Editing a nanobody against a Streptomyces DUF4232 protein

The surface the binder covers takes in the target's N-terminus, a stretch of strand with neighbouring loops, and a short helix near the C-terminus. It mixes aromatic and aliphatic side chains with polar groups and exposed backbone. The target is a DUF4232 domain-containing protein from Streptomyces, possibly just one domain of it, and the binder is a 126-residue nanobody. All structures and binding effects here come from computed models of the complex, not from measurement.

Target: MNYMVLEVNNHAGVDCNMPGFPRLRFDDAQAATPVYEDSKPQAVVTLAPGETAYAAIRTSSADGSGQNGYKATSLEVFLEGSDDSKSVELPGGSVYIDENAQVTYWQSDLSNALD

Starting nanobody: EVQLVESGGGLVQAGDSLRLSCTASGRISRRRAIAWFRQAPGKEREFVSVIYRRMGLADYADSVRGRFSISADSAKNTVYLQMNSLKPEDTAVYYCAVAKEGDRDRYRSEGGYSHWGQGTQVTVSS

Numbering is sequential along each chain, and edits always refer to the binder. Its CDR2 supplies most of the starting contacts, with R31 of CDR1 and R104 of CDR3 reaching the target's C-terminal end. The starting design is the first lead.

Round 1 combines R54E and M55I in CDR2, and computed binding goes down sharply. In the lead, R54 hydrogen-bonds to target Y36, D38 and D115, while M55 lies against target Y36, Q102, V103 and T104. The variant has no reliable pose. A glutamate near two aspartates could be repelled, and a branched isoleucine could fit poorly, but the effects cannot be separated.

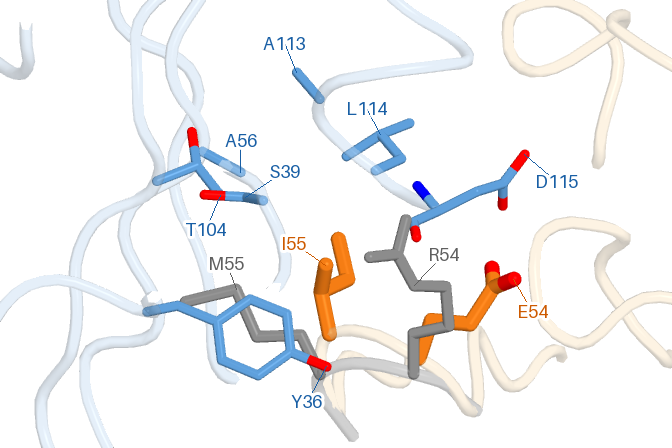
R54E and M55I laid onto the earlier pose near target Y36, T104 and D115, with old side chains gray, new ones orange and target residues blue. In every panel, a dashed line is a polar contact in that particular model; the description keeps to bonds found in a majority of the models.

Round 2 tries M55N alone and gives a far poorer predicted binder. The model cannot place it with confidence. Asparagine is shorter and more polar than methionine, so it probably fails to cover the patch around target Y36 and T104.

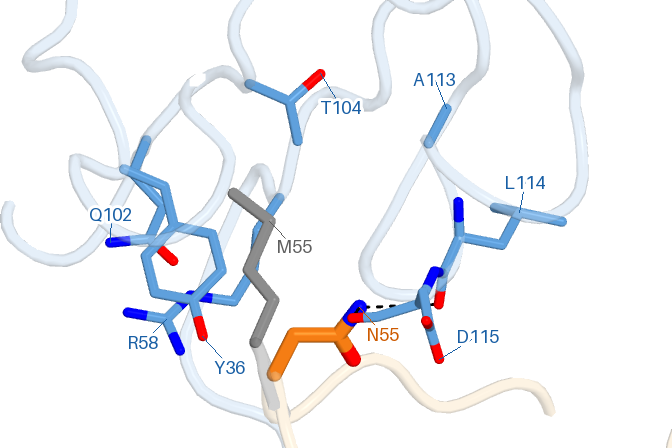
M55N beside target Y36, R58, Q102 and T104.

Round 3 pairs G56W with L57V, and predicted binding is greatly reduced. In the lead, the backbone of G56 hydrogen-bonds to target N2, and L57 rests on target Y3, R58 and L114. No dependable pose remains. Tryptophan may crowd the loop, or valine may be too short to reach leucine's partners.

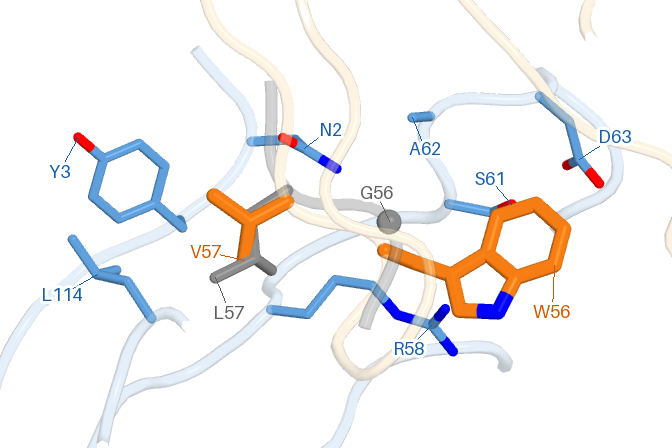
G56W and L57V near target N2, Y3, R58 and L114.

Round 4 makes Y52R in CDR2 and R104A in CDR3, and computed binding goes up by a wide margin. Y52 lay against target L114. R52 keeps that contact and adds a hydrogen bond to target Y3 and a salt bridge to target D115. R104 rested on target L110 and S111, whereas A104 sits against S111 and L114, and the backbones of both A104 and G102 now hydrogen-bond to S111. Arginine plausibly complements the acidic C-terminus while alanine lets CDR3 approach the helix, though neither edit is tested alone. Both pass into the current lead.

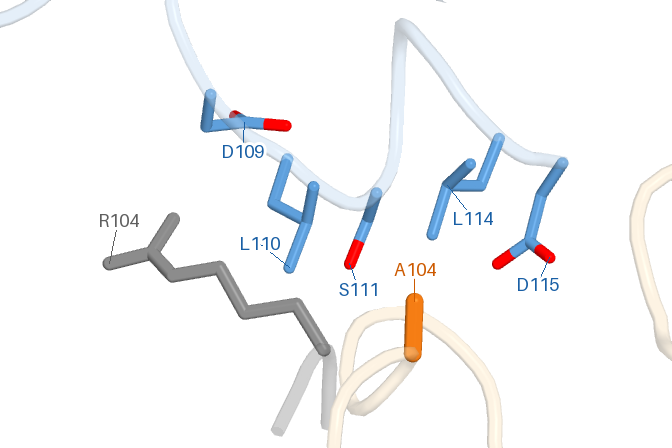
R104A beside target L110, S111 and L114.

Round 5 tests L57I, which is far inferior by the score. Leucine's contacts with target Y3, R58 and L114 give way to an uncertain pose. The two side chains are equally large and similarly hydrophobic, so shape is the likely issue: isoleucine, like the earlier valine, branches next to the backbone.

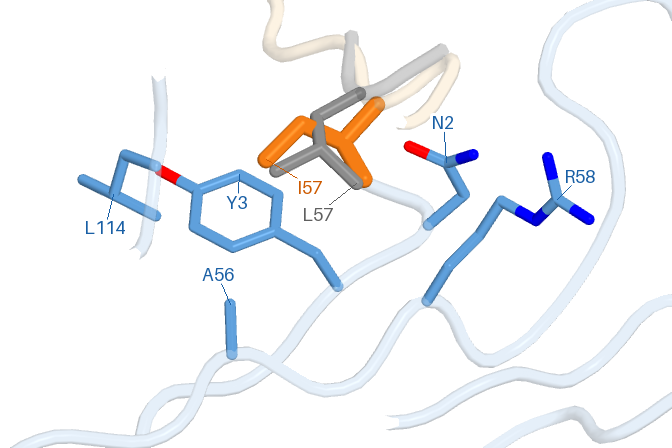
L57I among target Y3, R58 and L114.

Round 6 introduces M55F, and predicted binding is improved. Phenylalanine retains methionine's contacts with target Y36, Q102 and T104 and its backbone hydrogen bond to target R58. It gives up target V103 but now lies against target A56 and R58. A flat, nonpolar ring seems to fill this patch better than a flexible chain. F55 joins the current lead.

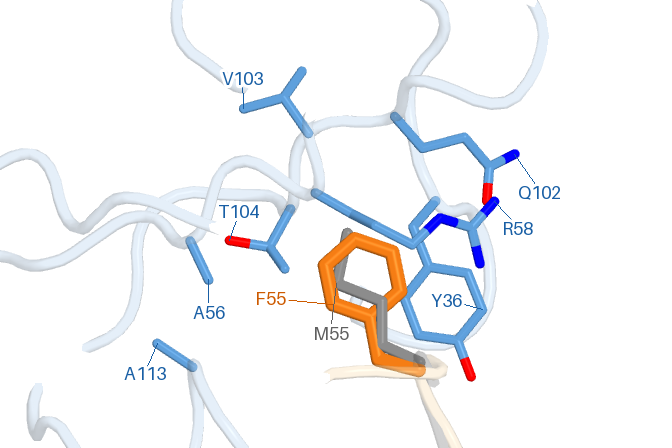
M55F among target Y36, A56, R58, Q102 and T104.

Round 7 combines F55H with G102S, and the result is a much poorer predicted binder. Without a trustworthy pose, neither the F55 patch nor the bond from G102 to target S111 can be followed. Histidine's polarity could be a liability, as asparagine's seems to be, but serine could also disturb CDR3.

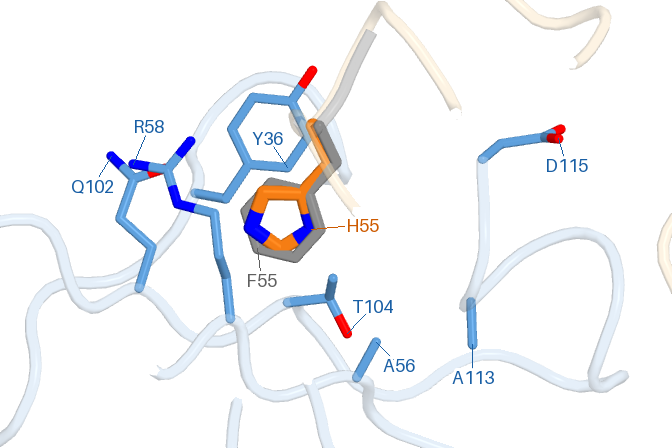
F55H near target Y36, A56, R58 and T104.

In round 8, D59E and G102S together send computed binding steeply down. E59 keeps the contact D59 made with target M1 and adds a hydrogen bond to target Y3, while S102 has no consistent contact. Elsewhere, binder R31 gains a salt bridge to target D115, and binder Y60 and S71 reach target A62 and D63. However, R52 and R54 lose their bonds to D115, and both CDR3 bonds to target S111 disappear. The binder appears to shift, gaining contacts that do not make up for those lost.

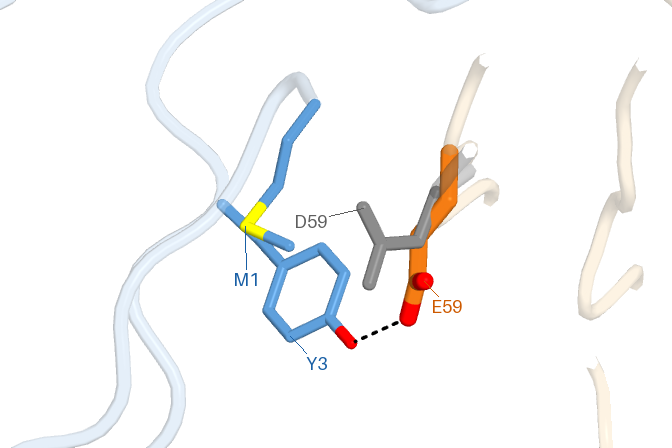
D59E beside target M1 and Y3.

Round 9 makes R30D in CDR1, and predicted binding is strongly reduced. R30 has no persistent contact with the target, yet the variant cannot be positioned reliably. The contacts do not explain this, although reversing a charge might alter the loop or weaken attraction to an acidic target.

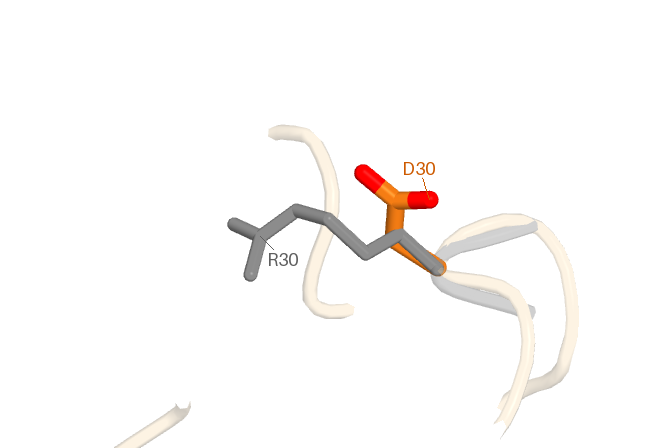
R30D laid onto the earlier pose, with no target residue close enough to draw.

Round 10 brings A58W in CDR2 and D103S in CDR3, and the pair is superior by the score. W58 preserves alanine's backbone hydrogen bonds to target N2 and adds contact with target M1, N2 and A62. Position 103 only grazes target S111 before and after, and binder R54 now lies against target Y36. The gain could come from the added contact, the removal of a negative charge, or both. The current lead takes both edits.

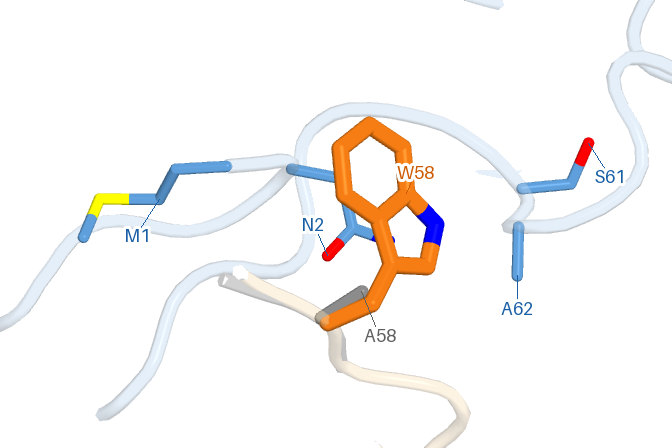
A58W beside target M1, N2 and A62.

Round 11 tries D59N with A104W, and computed binding goes down substantially. N59 still touches target M1, and W104 touches target L110, S111 and L114 just as alanine does. But both CDR3 backbone bonds to S111 vanish, along with the side-chain contact of R54 with target Y36. The bulky ring may hold the loop off the helix, though D59N could contribute.

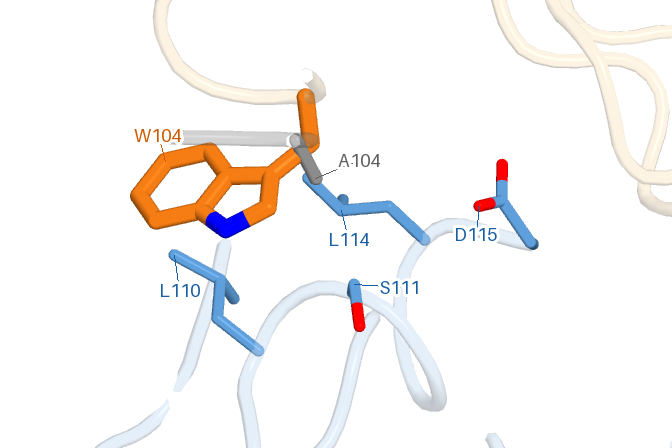
A104W against target L110, S111 and L114.

Round 12 combines F55Y and L57I, giving a markedly poorer predicted binder. Y55 stays on target Y36 and T104 and adds a backbone bond to Y36, but trades target A56, R58 and Q102 for S39, A113 and L114 as packing partners. I57 keeps leucine's partners, while R54 no longer lies against Y36. The hydroxyl may displace the ring, but L57I was already damaging alone, so tyrosine's share is unclear.

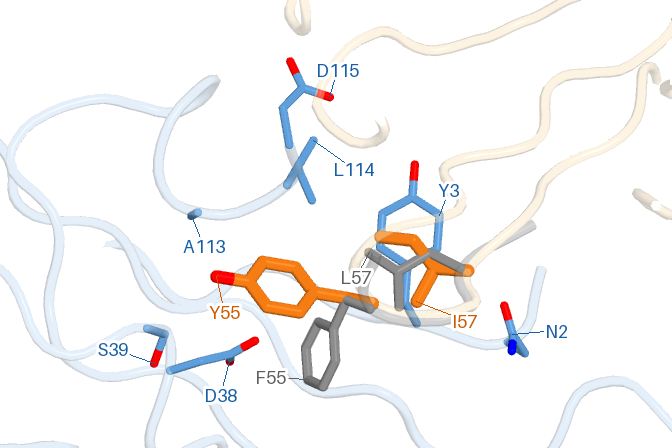
F55Y and L57I near target Y3, S39, A113 and L114.

Round 13 tests A104K, and predicted binding is much reduced. Alanine's close fit against target L110, S111 and L114 is replaced by an unresolved pose. Arginine, tryptophan and lysine at this position all belong to designs that fare worse than their alanine counterparts, suggesting little room for a large side chain.

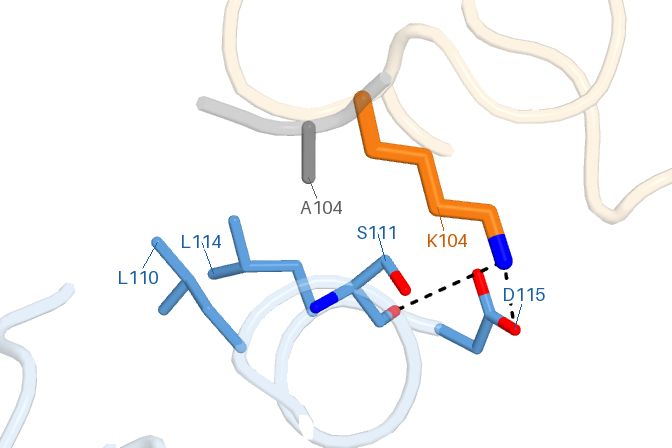
A104K near target L110, S111 and L114.

Round 14 makes R54G, which proves far inferior by the score. Glycine keeps the backbone hydrogen bond to target Y36, but loses the side-chain contact with that ring and the bond to the backbone of target D115. Arginine's reach between these two parts of the target probably matters, and glycine may also loosen the loop.

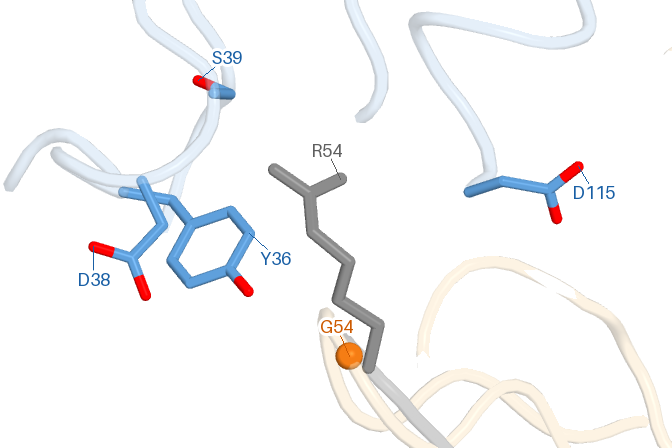
R54G near target Y36, D38 and D115.

With W58N in round 15, predicted binding is essentially unchanged. Asparagine retains one backbone hydrogen bond to target N2 while giving up the other, along with tryptophan's packing on target M1, N2 and A62. That packing therefore seems dispensable, which cautions against crediting it for the gain in round 10. The current lead keeps W58.

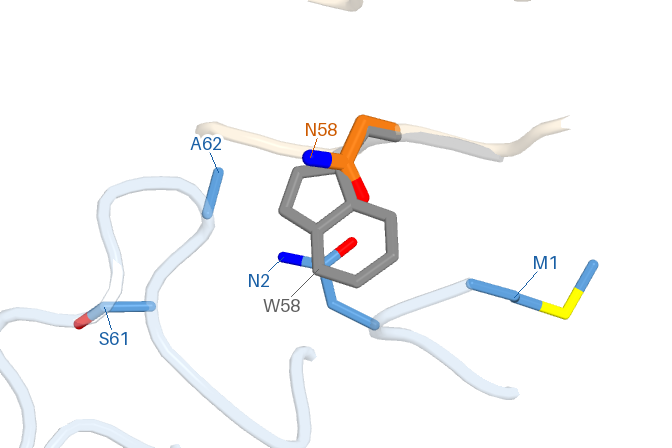
W58N beside target M1, N2 and A62.

Round 16 pairs G102D with Y107V in CDR3, and computed binding goes down heavily. D102 only brushes target S111, and V107 loses tyrosine's faint contact with target M1 and Y3. Both CDR3 backbone bonds to S111 are gone, and R54 again stops lying against target Y36. Glycine may permit a loop shape that serine and aspartate do not, but each replacement comes with a second edit.

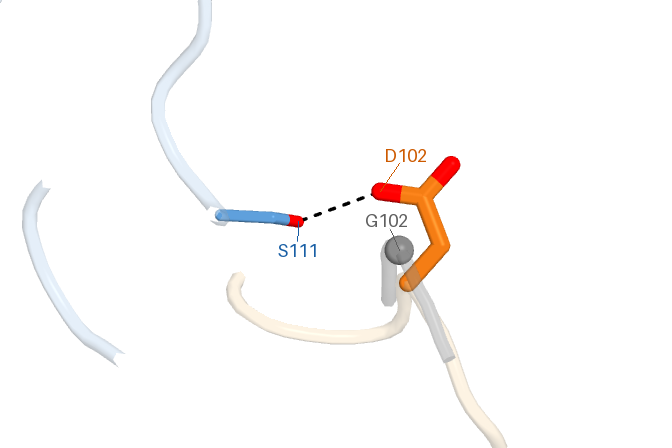
G102D beside target S111.

The best design is the one from round 10, carrying Y52R, M55F, A58W, D103S and R104A. It is a far better predicted binder than the start, and its interface is modelled with confidence.

Final nanobody: EVQLVESGGGLVQAGDSLRLSCTASGRISRRRAIAWFRQAPGKEREFVSVIRRRFGLWDYADSVRGRFSISADSAKNTVYLQMNSLKPEDTAVYYCAVAKEGSADRYRSEGGYSHWGQGTQVTVSS

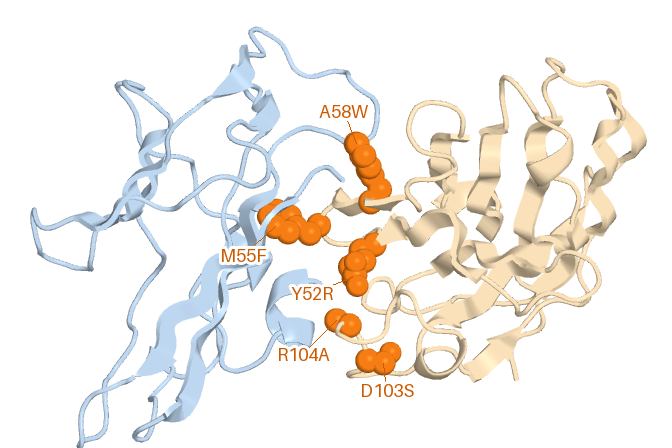
The whole final complex, with the target pale blue, the binder pale orange and side chains that differ from the start as orange spheres.

Against this target, the predictions favor an interface carried by CDR2. It needs a nonpolar side chain at 55, best phenylalanine among those tried, to cover target Y36, A56, R58, Q102 and T104, and leucine at 57 against target Y3, R58 and L114. Arginines at 52 and 54 suit the region around target D115, with R54 also reaching target Y36. The backbone at 56 and 58 binds target N2, and the side chain at 58 has some freedom. In CDR3, glycine at 102 and alanine at 104 go with backbone bonds to target S111.

The predictions argue against isoleucine at 57, asparagine at 55, a large residue at 104, removing the side chain at 54, and aspartate at 30, even though that position lies outside the contacts. On the weaker evidence of paired edits, they also favor keeping the glycines at 56 and 102.